# Edits to a helical minibinder against cyclic pyranopterin monophosphate synthase

The starting design is a 70-residue minibinder that lays two helices against bacterial cyclic pyranopterin monophosphate synthase.

Target sequence: MTAHLTHINSNGEAHMVDVSPKKETKRIAQAEGFISMKPETLALIESGETKKGDVLACARIAGIMAAKKTSDLIPLCHPLMLTNVEVTCQPHHPTSPDDACGIRVEATCALVGKTGVEMEALTAASVACLTVYDMCKAVDRGMEIQEVHLLHKEGGKSGTWDRKSENV

Starting design: GRERRRRIQELKEEIYRLYLELMVAVKKIKSAKAKGESEEVLRRAKKELRGIIVRAQAVTEQLEAVKAQD

The predicted pose of the binder on its target:
């Protein structure tokens, strides 16, 4: 019985994990998301010609804020004092007629603490994508948020995990 | 069938060519802003971008209509 659901008690009910016995360690997590869009939508974003202003700067800030508010959104997450939150939003330019056009978001969260920060990184990436959608939906309602997933984590008893080494 | 798939591919290729035009227009706007070019130069660059956007929107609508035909 080395693996079981940690948010479920012996009665099968949801509960917050008790972390009081754990030691504080350095914890890092990185997540990504992608929002696909029409080429003309990306051109408006990159030219700075959107009516709502600097879309990528707003998405970065929204992602950073979301990481800090993750326990308000994800019911069983502990409130955490993040020591670092970085969010980048990078245009993805198609290289063929069949390649996607969009924005790739990466979020990195860190702290010294008793629990990992995977949910904070995932929430940041998700909300950054939602912010791009919200700011551009008047010109591209068909944008699609895709590929929200963990890329990397470090620290804690479970150690390091990498999406790239998992896929090899 | 074959004619519908060919038409879809042609429209995708046209959208990709328009994407390349969009990127050239974006670079002109960025360059004009960075160099502090006149309002007239910037206005012409923005109008060019908007013209390409209208063309790209029209081709996208055609593609969506063809895909909806089954």
């Amino acid at each position: 019985m080395t693996a079981h659901l940690t948010h479920i008690n012996s009665n099968g009910e949801a509960h917050m994990v008790d972390v009081s016995p754990k030691k504080e360690t350095k914890r890092i997590a990185q997540a990504e998301g992608f929002i696909s869009m029409k080429p003309e939508t990306l051109a408006l974003i990159e030219s700075g010609e959107t009516k709502k202003g600097d879309v990528l700067a707003c998405a970065r800030i929204a992602g950073i804020m979301a990481a800090k508010k993750t326990s308000d959104l994800i019911p069983l997450c502990h409130p955490l004092m993040l020591t670092n939150v970085e969010v980048t939003c990078q245009p993805h330019h198609p290289t063929s007629p069949d390649d996607a056009c969009g924005i790739r978001v990466e979020a990195t969260c860190a702290l010294v603490g008793k629990t990992g920060v995977e949910m904070e990184a995932l929430t940041a990436a998700s909300v950054a994508c939602l912010t791009v959608y919200d700011m551009c939906k008047a010109v591209d309602r068909g944008m699609e948020i895709q590929e929200v997933h963990l890329l990397h984590k470090e620290g804690g008893k479970s150690g390091t995990w990498d999406r790239k080494s998992e896929n090899v | 069938g074959r004619e519908r798939r060919r038409r879809i591919q042609e429209l995708k290729e046209e959208i990709y060519r328009l994407y390349l035009e969009l990127m050239v227009a974006v670079k002109k706007i960025k360059s004009a802003k960075a160099k502090g070019e006149s309002e007239e130069v910037l206005r012409r660059a923005k109008k060019e971008l908007r013209g390409i956007i209208v063309r790209a929107q029209a081709v996208t609508e055609q593609l969506e209509a063809v895909k909806a035909q089954d």

The site comprises a largely helical stretch of the target, Lys38 to Glu49, and a loop around His93 to Pro97. The binder's first helix spans both, with Tyr16 and Tyr19 on the loop and Leu22, Met23 and Val26 around target Ala43. Its second helix runs from target Glu49 to Glu40 and Lys38. All structures and outcomes here are computed, and none comes from an assay.

## Gln9Arg, Met23Glu, Arg50Phe and Ile53Val

Together these edits give tighter computed binding than the starting design. On the first helix, Arg9 loses a marginal contact with target Pro97 and Asp98, and Glu23 gives up methionine's packing on target Ala43. On the second, Phe50 trades a hydrogen bond to the target Glu49 backbone for packing against Leu44 and Glu49, while Val53 stays on target Glu40 and Leu44. Binder Leu49 also gains contact with target Glu49. Added nonpolar packing may help, but no edit can be credited individually. This becomes the working design.

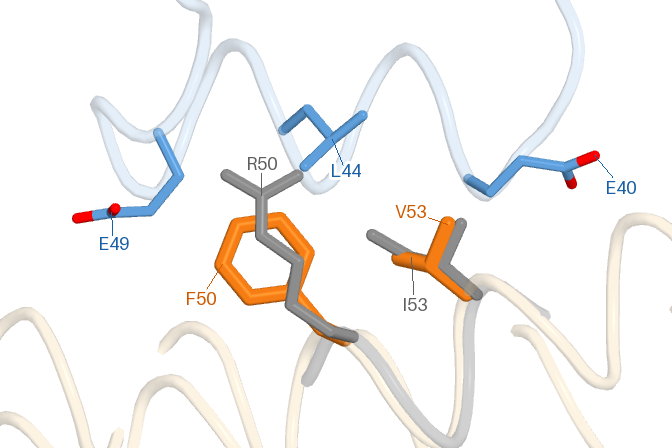
Ile53Val and Arg50Phe beside target Glu40, Leu44 and Glu49, with old side chains gray, new ones orange and target residues blue. The close-ups each come from a single predicted structure, whose polar contacts are dashed; only those that persist from model to model count as bonds in the text.

## Thr60Gln

In the Thr60Gln variant, the binder's predicted hold is stronger. Threonine, late in the second helix, rests against target Lys38. Glutamine keeps that contact and also packs against and hydrogen-bonds to target Glu40, probably because its longer side chain brings an amide within reach. The edit is carried forward.

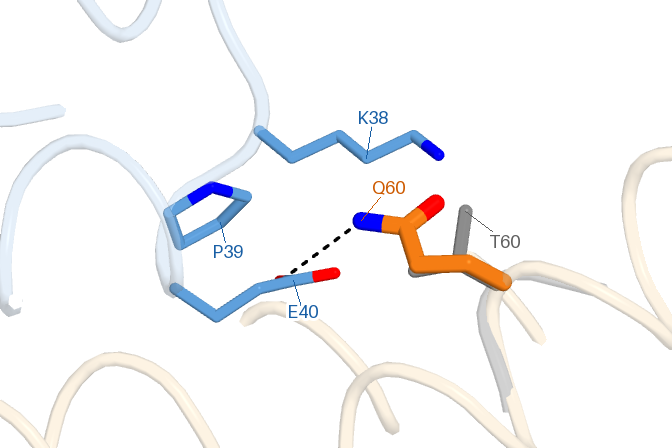
Thr60Gln with target Lys38, Pro39 and Glu40.

## Gln60Lys

The Gln60Lys variant is expected to bind far less strongly than the working design. Lysine only grazes target Lys38 and loses the hydrogen bond to target Glu40, while binder Ile15 and Ala56 come off target Pro39 and Glu40, respectively. Repulsion from target Lys38 may compound the lost bond. Gln60 stays.

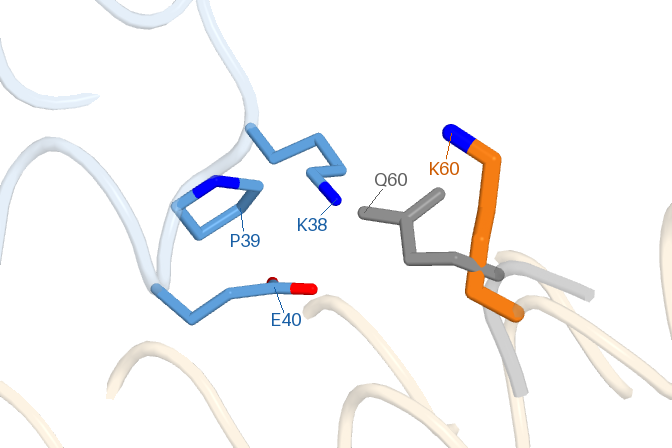
Gln60Lys with target Lys38, Pro39 and Glu40.

## Lys27Arg

Computed binding is essentially unaltered by Lys27Arg. Neither side chain at this first-helix position makes lasting contact with the target, and the charge is conserved. The edit is not kept.

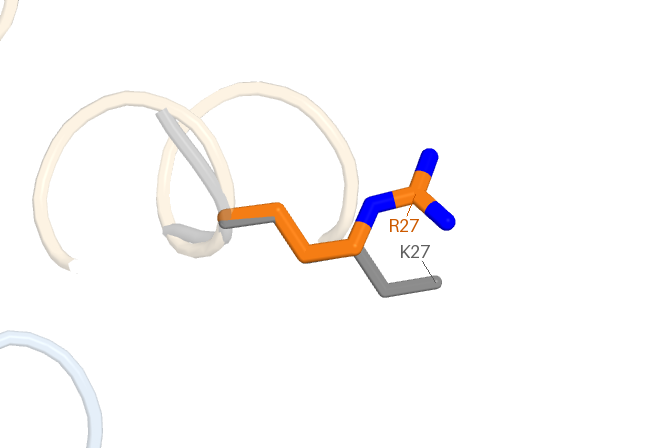
Lys27Arg, with no target residue near enough to draw.

## Tyr19Ser

With Tyr19Ser, the modelled hold on the target is stronger. Tyrosine lies against target Pro39, His93 and Pro94, whereas serine touches only Pro39. Binder Glu23 now meets target His93, and binder Leu49 loses its packing on target Glu49. Removing the ring may let the first helix settle better, though the contacts alone do not explain the gain. Ser19 joins the working design.

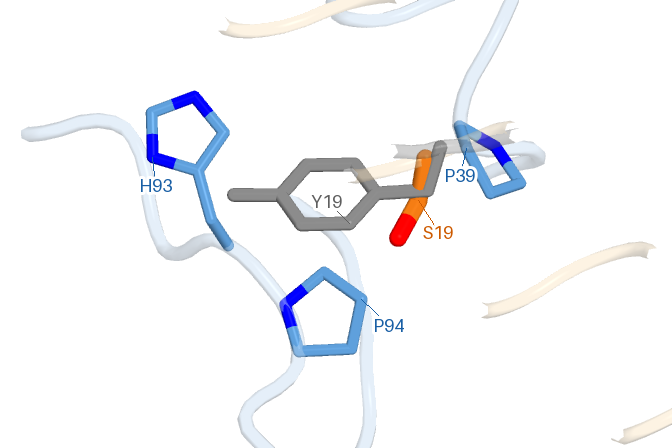
Tyr19Ser with target Pro39, His93 and Pro94.

## Glu23Gln

The Glu23Gln variant is predicted to bind about as strongly as the working design. Both side chains lie against target His93, suggesting that this contact does not need a negative charge. Glu23 is retained.

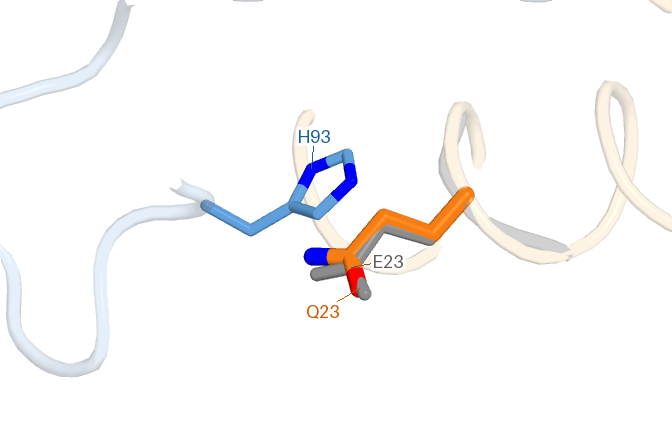
Glu23Gln with target His93.

## Gln60Tyr

Gln60Tyr gives weaker computed binding. The ring maintains contact with target Lys38 but gives up the packing and hydrogen bond with target Glu40. As with lysine, losing that interaction is a likely cost, and Gln60 remains.

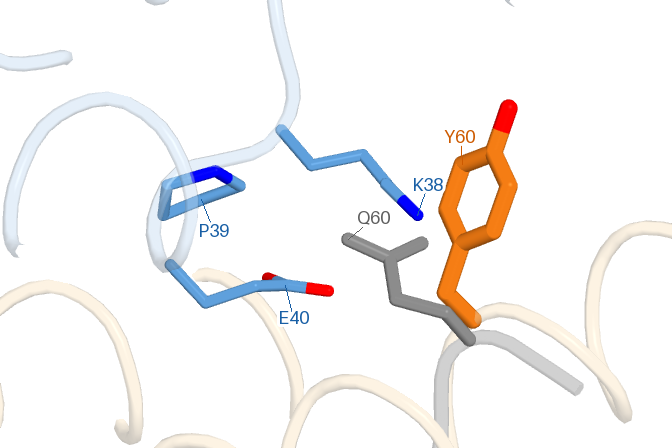
Gln60Tyr with target Lys38, Pro39 and Glu40.

## Glu23Gln, Leu49Ile, Phe50Lys and Ala56Glu

In this design, the binder's predicted hold is much weaker. Gln23 stays on target His93 and Ile49 remains peripheral, but Lys50 loses phenylalanine's packing on target Leu44 and Glu49. Glu56 adds contact with target Pro39 and a hydrogen bond to the Glu40 backbone, yet places its negative charge near that glutamate's own. Elsewhere, binder Ile29 gains a contact while Leu22, Val53 and Gln60 lose some packing. Repulsion and lost nonpolar contact may both contribute. None of the edits is kept.

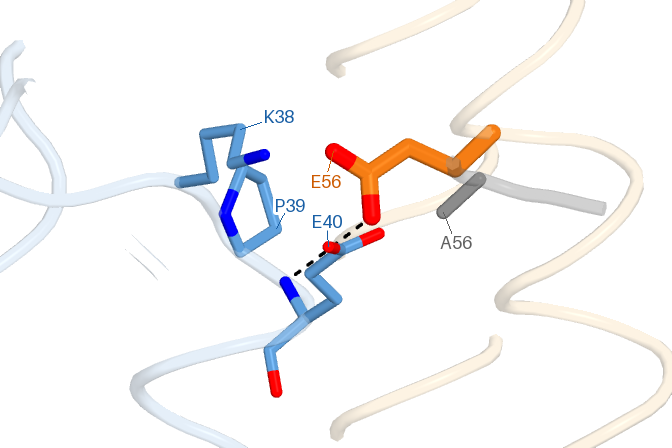
Ala56Glu with target Lys38, Pro39 and Glu40.

## Tyr16Asp

The Tyr16Asp variant is expected to bind far less strongly than the working design. Tyrosine covers the target loop from Pro94 to Pro97 and hydrogen-bonds to the Thr95 backbone. With aspartate, the binder cannot be placed reliably. A short, charged side chain is presumably a poor substitute for a ring lying against prolines, and Tyr16 stays.

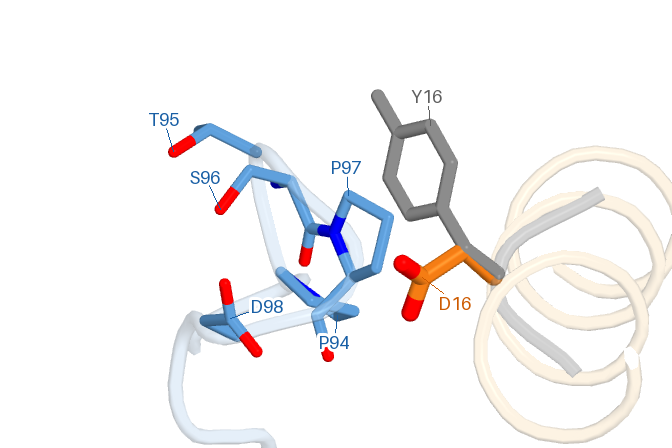
Tyr16Asp overlaid on the working design's pose, with target Pro94 through Asp98.

## Glu13Gln, Leu22Phe, Glu23Arg and Lys30Leu

These first-helix edits give much weaker computed binding. Beforehand, Glu13 touches target Pro97, Leu22 sits among target Pro39, Glu40 and Ala43, Glu23 meets target His93, and Lys30 skims target Glu46. The variant has no dependable placement, so crowding by Phe22 is only a possible explanation. The set is dropped.

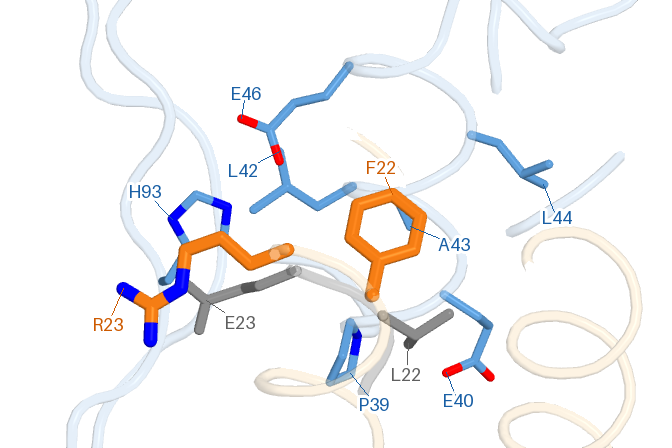
Leu22Phe and Glu23Arg overlaid on the earlier pose, near target Pro39, Glu40, Ala43 and His93.

## Leu49Met

In the Leu49Met variant, the modelled hold is weaker. Leucine on the second helix only brushes target Ala43, Ser47 and Glu49. Methionine packs against them, but binder Val53 loses target Leu44. The longer side chain may gain its contacts at the expense of a more useful one, and Leu49 is retained.

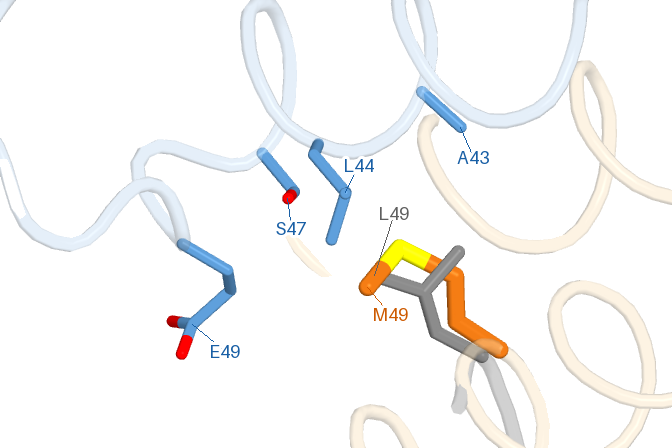
Leu49Met with target Ala43, Leu44, Ser47 and Glu49.

## Tyr16Gln, Lys46Tyr, Leu49Lys and Val53Tyr

This design is predicted to bind far less strongly than the working design. It removes Tyr16 from the target loop and the salt bridge between binder Lys46 and target Glu49. It also adds charge at binder position 49 and bulk where Val53 meets target Glu40 and Leu44. No trustworthy arrangement emerges, the effects cannot be separated, and the edits are discarded.

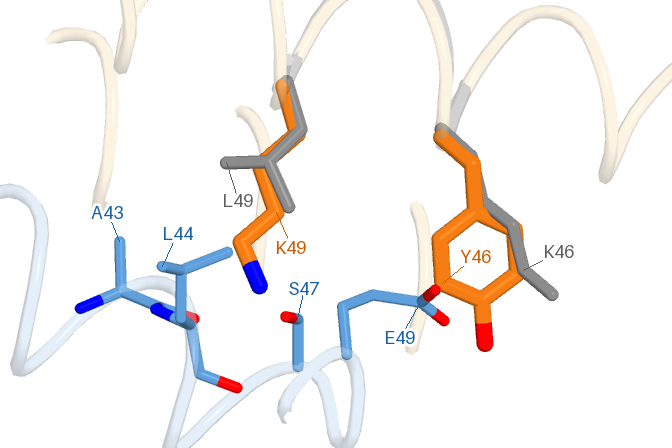
Lys46Tyr and Leu49Lys overlaid on the earlier pose, with target Ala43, Leu44, Ser47 and Glu49.

## Phe50Leu

Computed binding is about the same with Phe50Leu. Leucine makes no persistent contact where phenylalanine lies against target Leu44 and Glu49. The ring's packing therefore appears dispensable here, which cautions against crediting it for the earlier combined gain. The working design keeps Phe50.

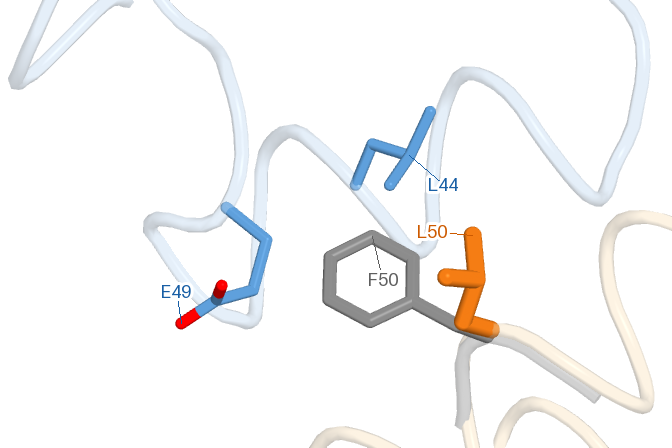
Phe50Leu with target Leu44 and Glu49.

## Tyr16Asp, Ser19Thr, Glu23Arg and Phe50Leu

With these edits, the predicted hold is much weaker. The replaced residues touch the target loop, Pro39, Leu44 and Glu49, and the variant's position is too uncertain to assign new contacts. Tyr16Asp alone causes a large loss while Phe50Leu alone changes little, so the missing tyrosine could suffice to explain this result. Nothing is carried forward.

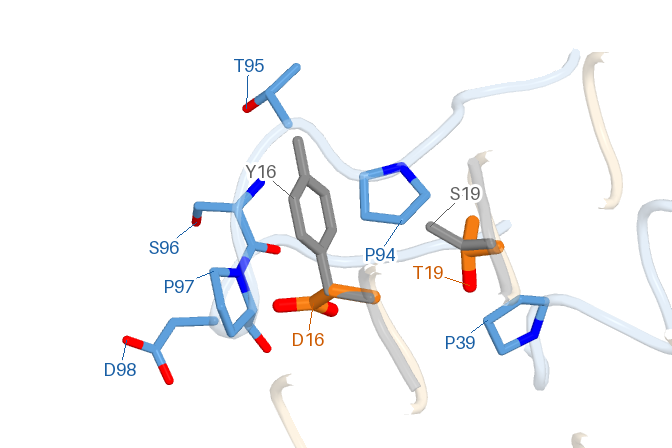
Tyr16Asp and Ser19Thr overlaid on the earlier pose, with target Pro39 and Pro94 through Asp98.

## Gln57Lys

The Gln57Lys variant is expected to bind about as strongly as the working design. Either residue reaches from the second helix to target Glu40, but lysine forms no salt bridge despite its complementary charge. Gln57 stays.

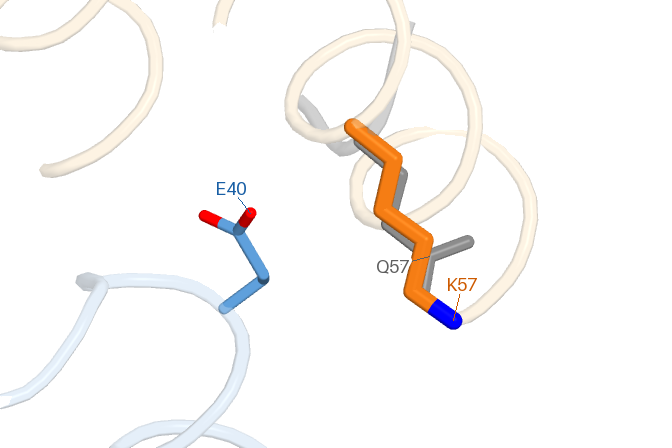
Gln57Lys with target Glu40.

## Ala56Lys

Ala56Lys gives far weaker computed binding. Alanine on the second helix sits against target Glu40, and with lysine the binder finds no reliable placement. Opposite charges might be expected to attract, but there is probably too little room for a long side chain. Ala56 is retained.

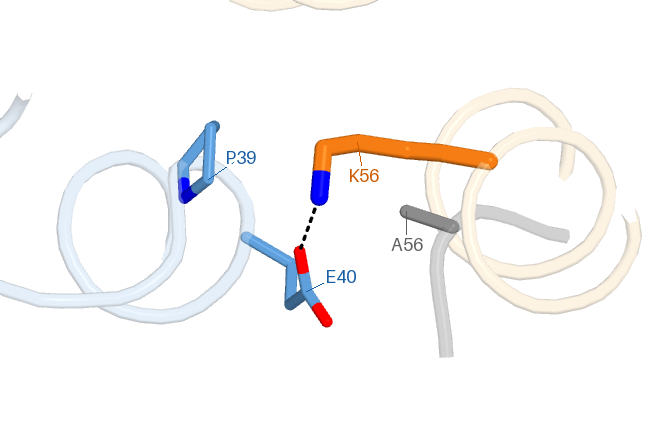
Ala56Lys overlaid on the earlier pose, with target Pro39 and Glu40.

## Ile15Leu, Tyr16Gly, Leu22Ala and Val53Glu

In this design, the modelled hold is much weaker. The edits reshape Ile15 beside target Pro39, strip the ring from the target loop, shorten Leu22 over target Pro39, Glu40 and Ala43, and put an acid where Val53 meets target Glu40 and Leu44. Lost nonpolar packing is a plausible cause, though the resulting complex is too uncertain to confirm it. The set is dropped.

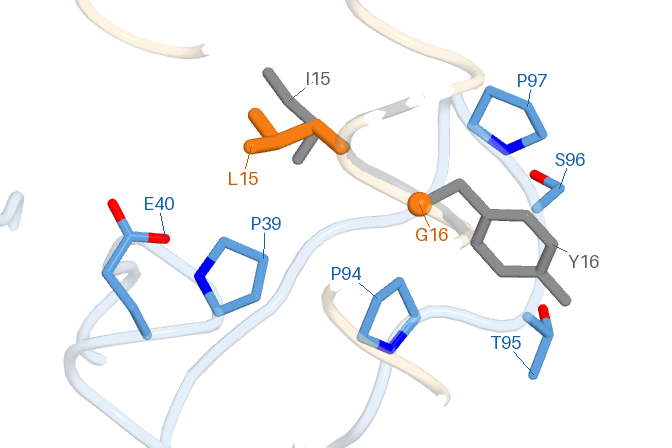
Tyr16Gly and Ile15Leu overlaid on the earlier pose, with target Pro39, Glu40 and Pro94 through Pro97.

## Val26His

The Val26His variant is predicted to bind far less strongly than the working design. Histidine preserves valine's contacts with target Ala43, Glu46 and Ser47 and adds a hydrogen bond to Glu46, so the contacts do not explain the loss. A larger, polar ring may be costly to accommodate. Val26 stays.

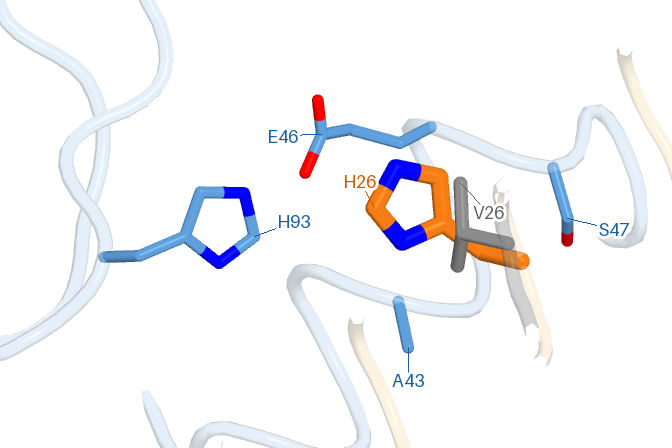
Val26His with target Ala43, Glu46, Ser47 and His93.

## Glu13Ala, Leu22Arg, Glu23Gln and Lys46Pro

Computed binding is far weaker with these edits, and the binder has no well-defined placement. Ala13 shortens the side chain facing target Pro97, and Arg22 brings charge into leucine's seat by target Pro39 and Ala43. Pro46 removes a salt bridge to target Glu49 and may distort the second helix. Glu23Gln alone is neutral, but the others are not isolated. None is kept.

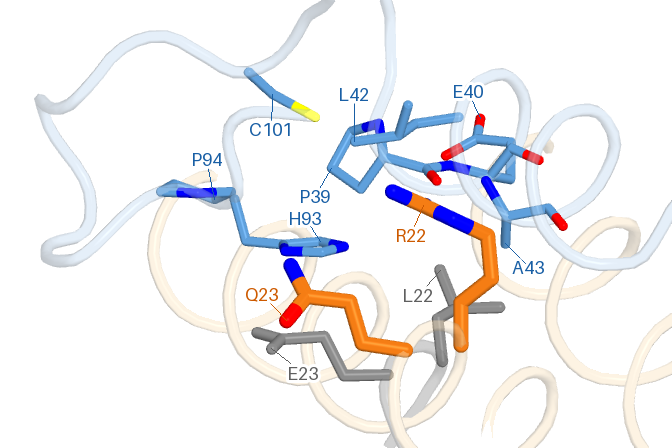
Leu22Arg and Glu23Gln overlaid on the earlier pose, near target Pro39, Glu40, Ala43, His93 and Pro94.

## The final design

The best design carries Gln9Arg, Tyr19Ser, Met23Glu, Arg50Phe, Ile53Val and Thr60Gln. It is predicted to bind far more strongly than the starting design, and its interface is modelled with confidence.

Final sequence: GRERRRRIRELKEEIYRLSLELEVAVKKIKSAKAKGESEEVLRRAKKELFGIVVRAQAVQEQLEAVKAQD

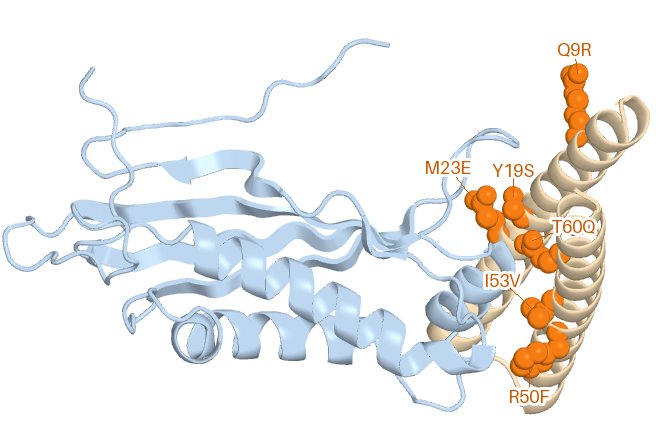
The final complex, with the target pale blue, the binder pale orange and side chains that differ from the start as orange spheres.

## What the predictions favor

On the binder's first helix, the predictions favor tyrosine at position 16, covering the target's Pro94 to Pro97 loop and bonding to its backbone. Nonpolar Ile15, Leu22 and Val26 line the target helix from Pro39 to Ser47, although only Val26 is tested alone. At position 19, small serine is preferred to tyrosine.

On the second helix, they favor compact alanine at position 56 and glutamine at 60, which hydrogen-bonds to target Glu40. Val53 covers target Leu44, a contact that accompanies leucine but not methionine at binder position 49. Binder Lys33 and Lys46 form salt bridges with target Glu49, though their individual value is untested. Glu23Gln, Lys27Arg, Phe50Leu and Gln57Lys are each tolerated without predicted benefit.

The changes to avoid are removing Tyr16, placing histidine at 26 or a long charged residue at 56, and exchanging Gln60 for lysine or tyrosine. Against this surface, an extra contact or a complementary charge does not by itself improve predicted binding, and appears useful only when the surrounding fit is preserved.